# Substitutions in a minibinder against the sarcosine oxidase gamma subunit

Target, from the sarcosine oxidase gamma subunit of Pseudonocardiaceae: MTVDAVEEPFRTQLTVRLREGQTLLGVDLPAPCTFTSGHGVDILWMGPDEYLVLAEPGRQAELEASLSGESAAVVDVSAQRNVVRLTGSHARDVLAHGCSIDLDPSVSPPGTCVQTLLARTGIVLMAREEGFTILVRQSFSDYFEAWLADASLEYVS

Starting design, an 85-residue minibinder: GYFNLDTFVVLFFGGDAAAFLDELERRVPEVADPQVLLDLMNYLDSAEFAELVDEDEVAASEDGAEIVFDVIERFLEERRRRYGQ

Co-folded model of the target and the binder:
Amino acid sequence: MTVDAVEEPFRTQLTVRLREGQTLLGVDLPAPCTFTSGHGVDILWMGPDEYLVLAEPGRQAELEASLSGESAAVVDVSAQRNVVRLTGSHARDVLAHGCSIDLDPSVSPPGTCVQTLLARTGIVLMAREEGFTILVRQSFSDYFEAWLADASLEYVS
Amino acid sequence: GYFNLDTFVVLFFGGDAAAFLDELERRVPEVADPQVLLDLMNYLDSAEFAELVDEDEVAASEDGAEIVFDVIERFLEERRRRYGQ
């Protein structure tokens, strides 16, 4: 497959502000510009003392309850961003059309998580072992999907 | 909720992000710099911005979009002062 873009609808997303601690939901807190995974969640570094929990659909209440005993502020932001999984041998090439950051694995290895622009759209870009997960703000999702489809055209056989 | 980038695009641009981006670039050409645009987008989602903009007042005003663009321009003026040296 040369380029494959799959929407992951209704993904659970929680913003967590936490000043202290080394784990969240039993998962190690990520270093700056990274994400960590475990126990069915991804924990994304979003800035000083700020994390985004990304999980399967329908887990908002369960995860909020799990976090209620922590010294943390938790907000359900599941409607704020849409989630797209981008894979295929030319996934990096497609992203390079609209992104100036270096996507080579030597600079952006699996586990990298950055907030950047892609085609004038603010995104959260997660580098995975295979491909990328992209979080794109709701109001820009149609624009982004149109851009992505267009940028992918030269790789369609 | 609170007023943010998504609310602004929906309310004044009919949810047309391209139209918003084109108008923004026309008014404030410096957003052609990706870092400026990213900083602005992050500001428009901040609590600081939300405290400056009353959603009901802006939605009811014939000049609502101009109120928001004035706030945008002030943010960019402050940014220029900080990094323009």
């Amino acid at each position: 497959m040369t380029v494959d873009a799959v929407e992951e609808p209704f993904r659970t997303q929680l913003t967590v502000r936490l000043r202290e601690g080394q784990t969240l939901l039993g998962v190690d807190l990520p270093a700056p510009c990274t994400f960590t995974s475990g126990h069915g969640v991804d924990i994304l570094w979003m800035g000083p003392d700020e994390y985004l929990v990304l999980a399967e659909p329908g887990r908002q209440a369960e995860l909020e309850a799990s976090l209620s005993g922590e010294s943390a502020a938790v907000v359900d932001v599941s409607a704020q961003r849409n989630v797209v999984r981008l894979t295929g041998s030319h996934a990096r090439d497609v992203l390079a059309h609209g992104c100036s950051i270096d996507l080579d694995p030597s600079v952006s290895p699996p586990g990298t998580c950055v907030q950047t622009l892609l085609a004038r759209t603010g995104i959260v870009l997660m580098a995975r072992e295979e491909g990328f997960t992209i979080l794109v703000r709701q109001s820009f999702s149609d624009y982004f999907e149109a851009w992505l489809a267009d940028a992918s055209l030269e790789y369609v056989s | 909720g609170y007023f943010n980038l998504d609310t602004f695009v929906v309310l004044f641009f009919g949810g047309d992000a391209a139209a918003f981006l084109d108008e923004l670039e026309r008014r404030v050409p410096e957003v052609a710099d990706p870092q400026v645009l990213l900083d602005l987008m992050n500001y428009l989602d901040s609590a600081e911005f939300a405290e400056l903009v009353d959603e009901d007042e802006v939605a009811a005003s014939e000049d609502g979009a101009e109120i928001v663009f004035d706030v945008i321009e002030r943010f960019l003026e402050e940014r220029r002062r900080r990094y323009g040296q």

The site on the target combines helical residues (Q138, S139, F140, Y143), strand residues (Q115, T116, L117, T121, G122, R137) and loop residues (Q80, R120). In the starting design, nonpolar side chains from binder helices 1 to 3 cover target L117, F140 and Y143. Binder D6 hydrogen-bonds to target S139, while other acidic groups pair with target R120 and R137.

All structures and binding effects here are model predictions, so experiments might show something different. Each mutant is made from, and compared with, the best design so far, called the parent.

## E25Q

Problem: Does E25Q weaken or strengthen binding to the target?

Solution: Neither; predicted binding is steady. E25, in binder helix 2, forms a salt bridge with target R120, whereas neutral glutamine makes no lasting contact. That bridge appears dispensable, perhaps because binder D22 also pairs with the arginine. The parent keeps E25.

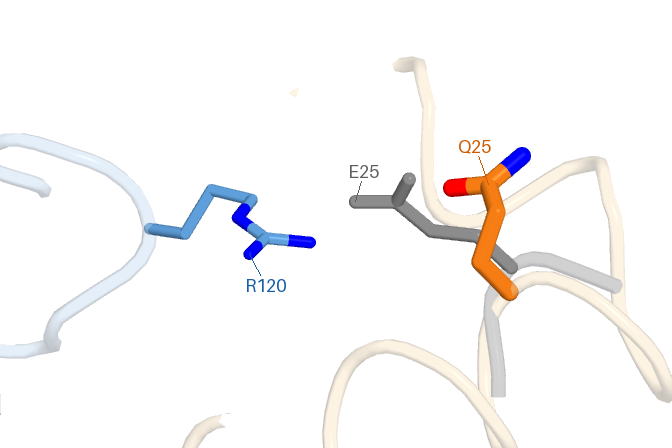
E25Q beside target R120, with the old side chain in gray, the new one in orange and the target residue in blue. Dashes in these pictures mark polar contacts in a single prediction; the text counts only contacts that most of the models share.

## L5R

Problem: I'm tempted to drop L5R from the panel. Would that mean missing a better binder?

Solution: No, drop it; predicted binding declines. L5, in binder helix 1, rests against target R137 and F140. Arginine reaches both but brings a positive charge close to R137, so repulsion is the likely cost.

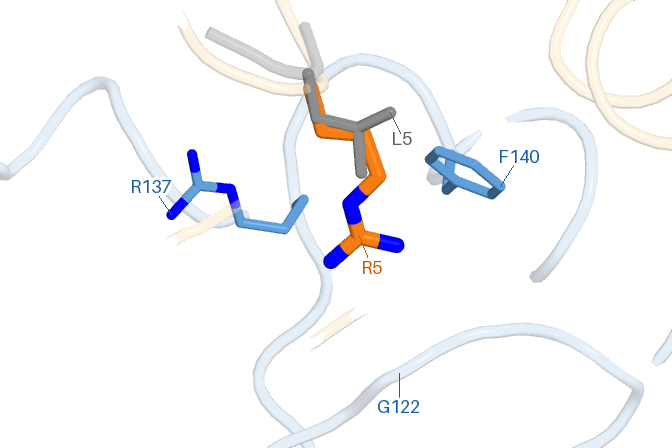
L5R with target G122, R137 and F140.

## L5Q

Problem: Would the L5Q mutant bind more weakly than the parent, or more strongly?

Solution: Probably neither; the predictions are roughly equal. Glutamine keeps leucine's contact with target F140 and gives up the one with R137, against which binder D45 now settles. An uncharged polar side chain seems tolerable here, but the parent stands.

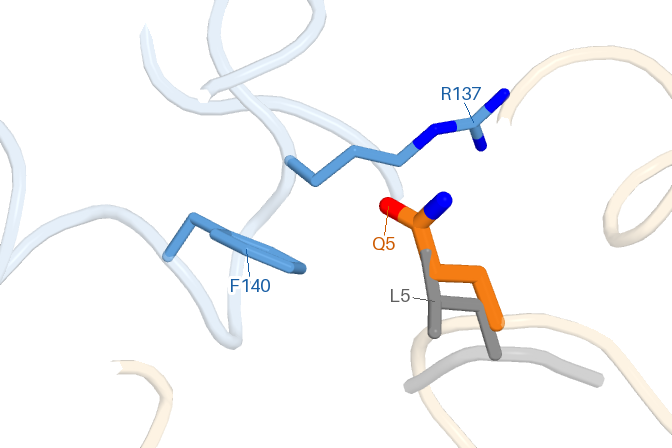
L5Q with target R137 and F140.

## L5I

Problem: Does L5I weaken or strengthen binding?

Solution: Neither; modelled binding holds level, and L5 stays. Isoleucine touches target F140 but no longer R137, while binder D6 gains packing against target R137 and binder E25 against target R120. A nonpolar side chain of leucine's size apparently covers the ring well enough.

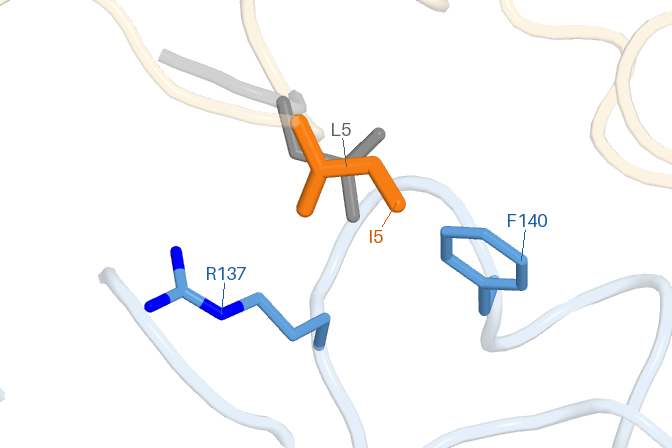
L5I with target R137 and F140.

## A65V

Problem: Would dropping A65V from the panel mean missing a better binder?

Solution: Yes, keep it; it is predicted to bind better and becomes the parent. Position 65 lies in binder helix 6, where neither alanine nor valine steadily touches the target. Elsewhere, binder V9 now meets target F140, and binder M41 lies against target T121 while its backbone hydrogen-bonds to target R137. The larger valine may act indirectly, by adjusting how the binder's helices sit together.

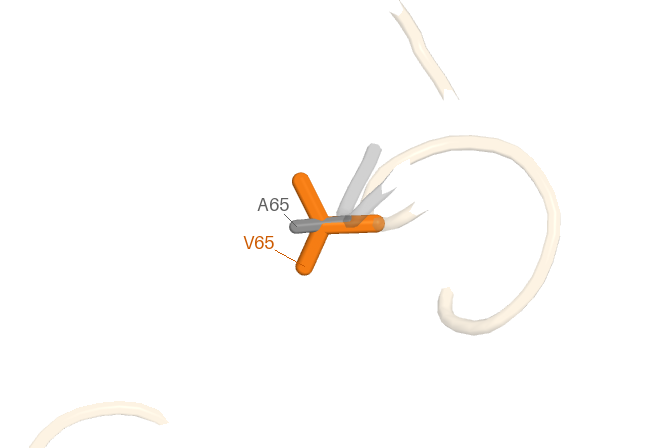
A65V, with no target residue close enough to draw.

## T7S

Problem: Would the T7S mutant bind more weakly than the parent, or more strongly?

Solution: More strongly, according to the prediction, so the parent now carries T7S/A65V. Serine keeps threonine's hydroxyl and lacks its methyl group, and neither residue holds a target contact from this spot in binder helix 1. Binder P34 newly touches target L117, but the contacts do not clearly explain the gain.

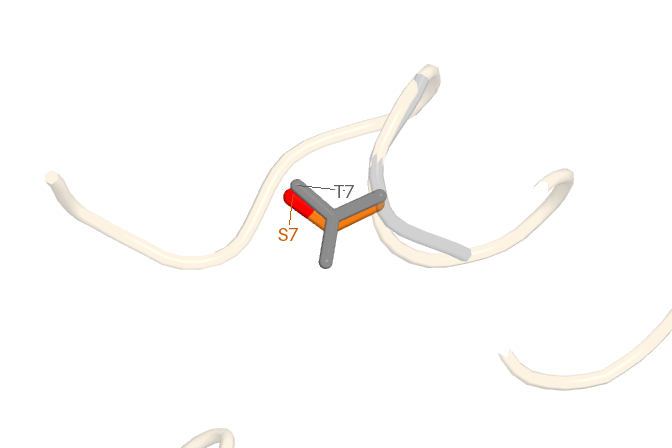
T7S, with no target residue near enough to show.

## D6I

Problem: Does D6I weaken or strengthen binding to the target?

Solution: It greatly weakens predicted binding and is discarded. D6, in binder helix 1, hydrogen-bonds to both the backbone and the side chain of target S139. Isoleucine touches target Q80 and S139, but its side chain cannot accept hydrogen bonds, which probably leaves the serine's polar groups poorly satisfied.

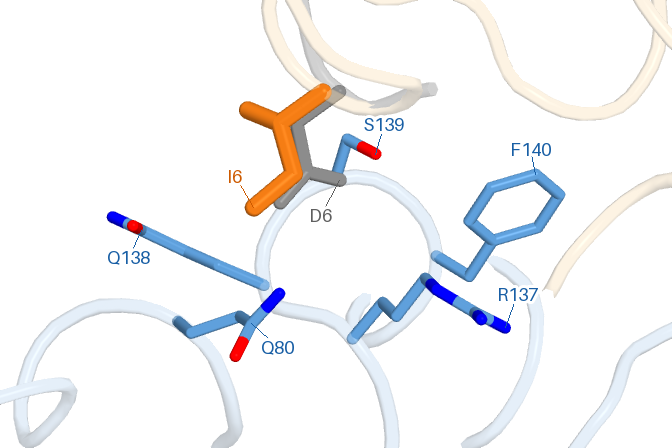
D6I with target Q80 and R137 through F140.

## M41V

Problem: I'm tempted to drop M41V. Would I miss a better binder?

Solution: No, drop it; computed binding falls sharply. From binder helix 3, methionine reaches target T121 and F140, whereas valine only grazes target G122 and R137. Binder L38 also replaces binder P34 against target L117. The short, branched side chain probably cannot fill the space that methionine occupies.

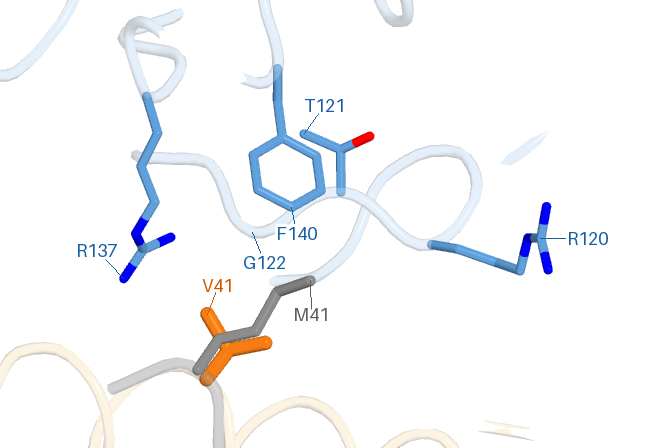
M41V with target R120, T121, G122, R137 and F140.

## V9L

Problem: Would the V9L mutant be a weaker binder than the parent, or a stronger one?

Solution: Far weaker, the model predicts, so V9 stays. Like valine, leucine at this helix 1 position contacts target S139 and F140. However, binder D6 loses its bond to the S139 backbone, and binder P34 and M41 lose target L117 and T121, respectively. New contacts, including a salt bridge from binder D6 to target R137, do not compensate. The extra bulk seems to push neighboring residues out of place.

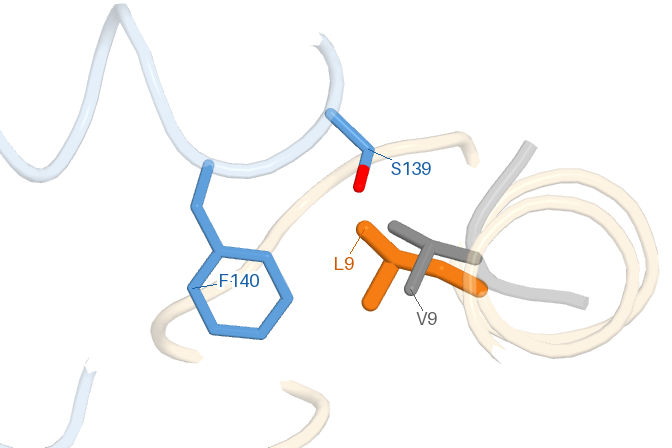
V9L with target S139 and F140.

## D6Q

Problem: Does D6Q weaken or strengthen binding?

Solution: It weakens modelled binding severely, and the parent keeps D6. Glutamine still touches target S139 but reproduces none of aspartate's hydrogen bonding. Polarity alone thus seems insufficient; aspartate's shorter reach, its charge or both may matter.

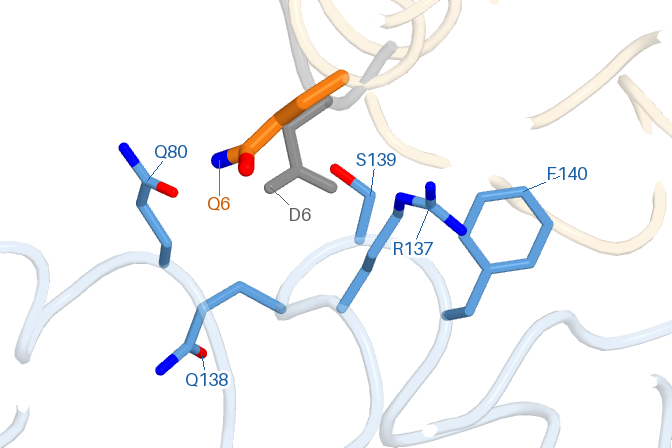
D6Q with target Q80 and R137 through F140.

## V9Y

Problem: Would leaving V9Y out of the panel mean missing a better binder?

Solution: No, leave it out; binding is expected to be much poorer. Valine fits against target S139 and F140, but the tyrosine mutant cannot be placed reliably on the target, so its contacts are unknown. A plausible inference is that the ring is too large for this space.

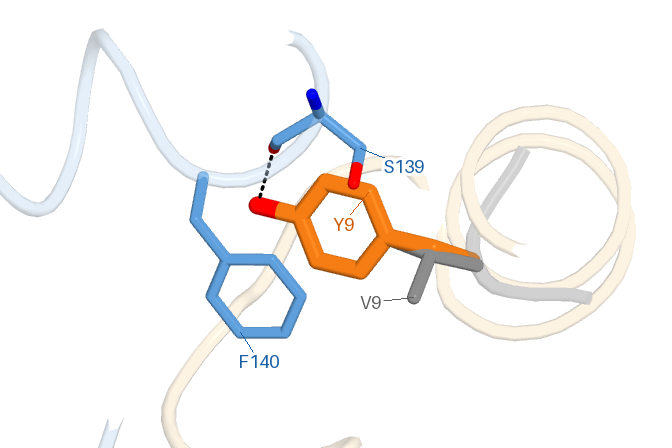
V9Y with target S139 and F140.

## M41Q

Problem: Would the M41Q mutant bind more weakly than the parent, or more strongly?

Solution: More strongly, by prediction, and the parent becomes T7S/M41Q/A65V. Methionine lies against target T121 and F140. Glutamine keeps the T121 contact, hydrogen-bonds to the target backbone at R120 and G122, and bonds to target R137 through both its side chain and its backbone. Binder P34 loses touch with target L117. Glutamine probably suits this spot because it has about methionine's reach and ends in an amide that can both donate and accept hydrogen bonds.

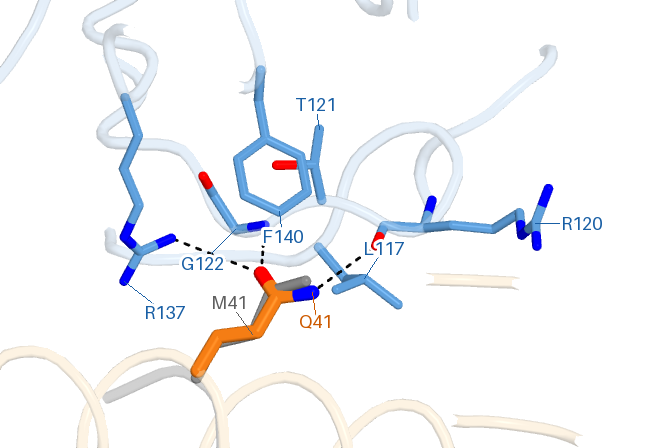
M41Q with target L117, R120, T121, G122, R137 and F140.

## V9A

Problem: Does V9A weaken or strengthen binding to the target?

Solution: It weakens predicted binding and is not kept. Valine sits against target S139 and F140, while alanine only brushes S139. Given the leucine and tyrosine results, the space seems sized for valine, with underfilling less costly than overfilling.

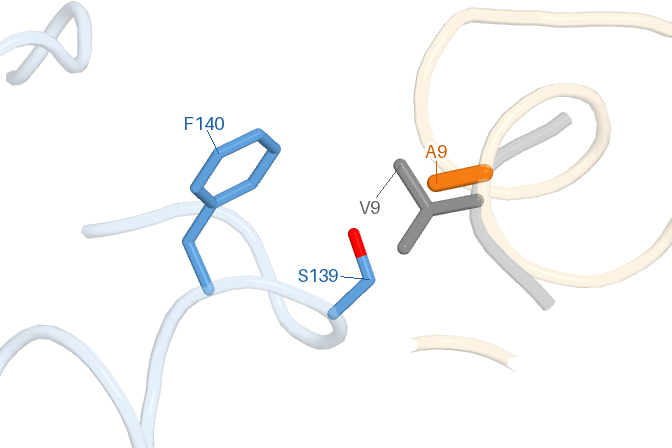
V9A with target S139 and F140.

## D6T

Problem: I'm tempted to drop D6T. Would that cost me a better binder?

Solution: No, drop it; computed binding declines. Threonine retains contact and a hydrogen bond with target S139 but lacks aspartate's bond to that residue's backbone. This partial match may be why it costs less than isoleucine or glutamine.

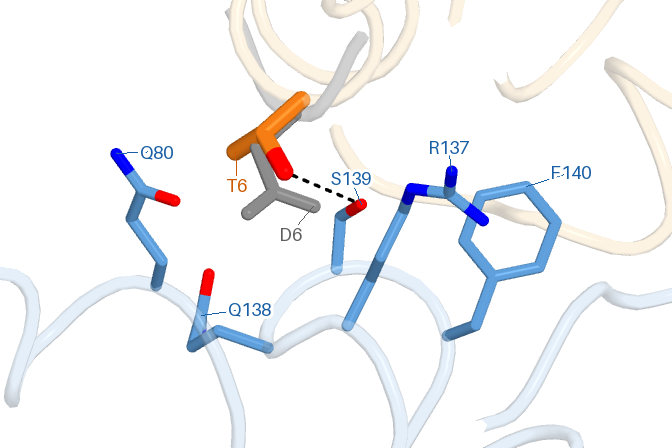
D6T with target Q80 and R137 through F140.

## D6L

Problem: Would the D6L mutant be a weaker binder than the parent, or a stronger one?

Solution: Much weaker in the model, so the parent stands. Leucine resembles aspartate in shape and still touches target S139, but the hydrogen bonds disappear. Binder V9 also loses its hold on target S139 and F140, although binder Q41 gains contact with F140. Shape apparently cannot stand in for the carboxylate.

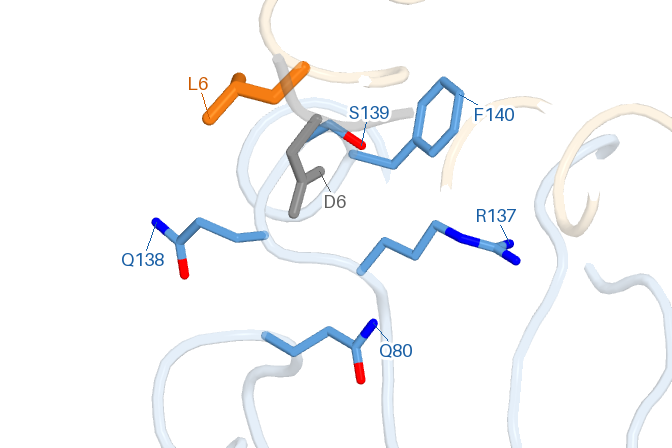
D6L with target Q80 and R137 through F140.

## L5F

Problem: Does L5F weaken or strengthen binding?

Solution: It weakens predicted binding by a wide margin, and L5 stays. Phenylalanine contacts target R137 and F140 just as leucine does, so the contacts leave the loss unexplained. Since isoleucine and glutamine are tolerated, the bulky, rigid ring may be the difficulty.

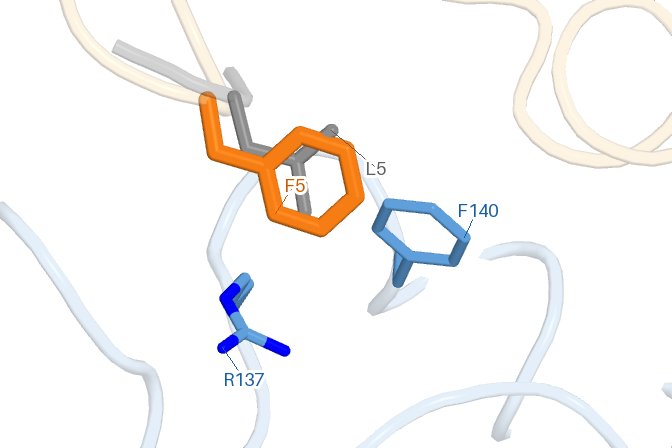
L5F with target R137 and F140.

## L38H

Problem: Would dropping L38H from the panel mean missing a better binder?

Solution: No, it is predicted to bind about the same, and the parent keeps L38. This leucine in binder helix 3 touches target T116. Histidine reaches target L117 as well, but binder Q41 loses its packing against target T121, and the changes may offset each other.

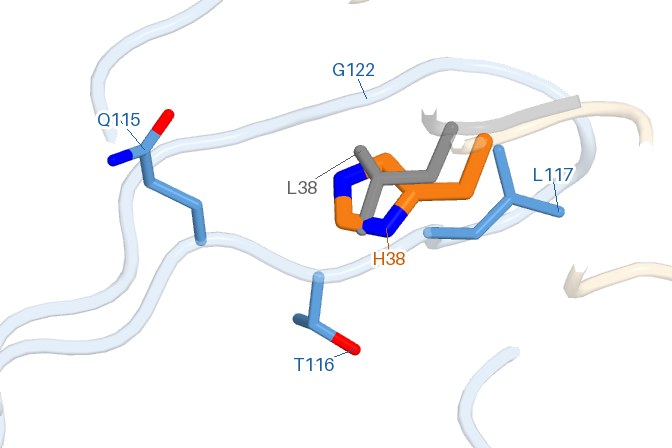
L38H with target Q115, T116, L117 and G122.

## D6H

Problem: Would the D6H mutant bind more weakly than the parent, or more strongly?

Solution: More weakly, the model suggests, so D6 stays. Histidine remains against target S139 without aspartate's hydrogen bonds, which likely accounts for the decline. The contacts do not show why it costs less than isoleucine, glutamine or leucine, which also lose those bonds.

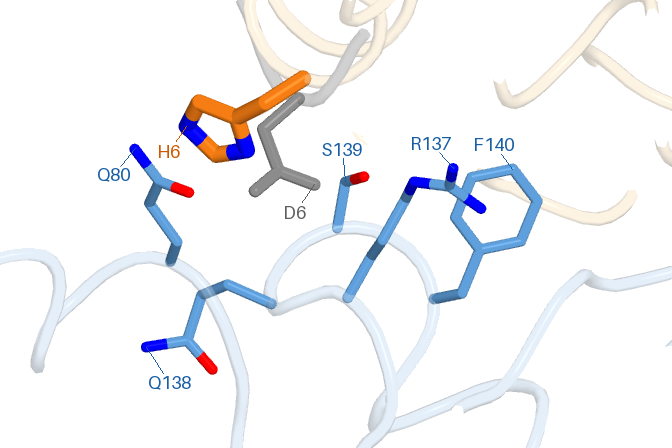
D6H with target Q80 and R137 through F140.

## T7S/M41Q/A65V and what the target wants

The best design carries T7S/M41Q/A65V and is predicted to bind far better than the starting design, with a confidently modelled interface.

Final sequence: GYFNLDSFVVLFFGGDAAAFLDELERRVPEVADPQVLLDLQNYLDSAEFAELVDEDEVAASEDGVEIVFDVIERFLEERRRRYGQ

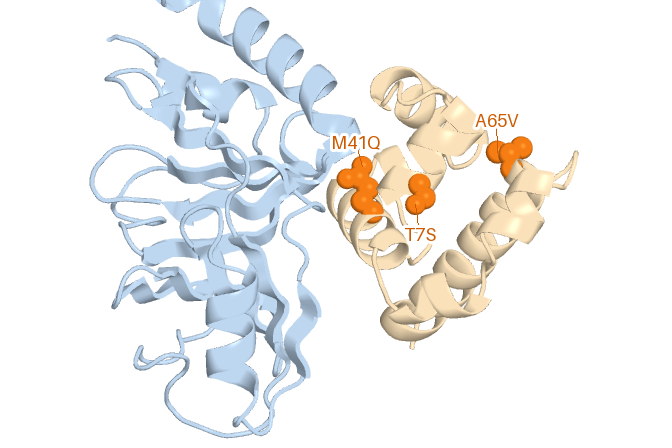
The whole final complex, with the target in pale blue, the binder in pale orange and the side chains changed by T7S/M41Q/A65V as orange spheres.

The predictions favor a nonpolar core with well-placed polar groups around it. Binder L5, V9, A17, F20 and L21 surround target F140, binder A17, A18 and L21 cover target Y143, and binder L37 and L38 meet target L117 and T116. Binder D22 and E25 form salt bridges with target R120, while binder N42 and D45 engage target R137. Many of these positions are untested, so their importance is inferred from contacts alone.

The clearest predicted preferences in the binder are aspartate at 6, to hydrogen-bond with target S139; valine at 9, to fit against target S139 and F140; and glutamine at 41, to reach target R137 and the backbone of R120 and G122. Binder position 5 accepts medium-sized, uncharged side chains, 25 tolerates glutamine and 38 tolerates histidine. Serine at 7 and valine at 65 are favored without steadily touching the target.

The predictions argue against replacing binder D6, especially with isoleucine, leucine or glutamine, and against a larger or smaller side chain at 9, a short branched one at 41, or a positive charge or aromatic ring at 5.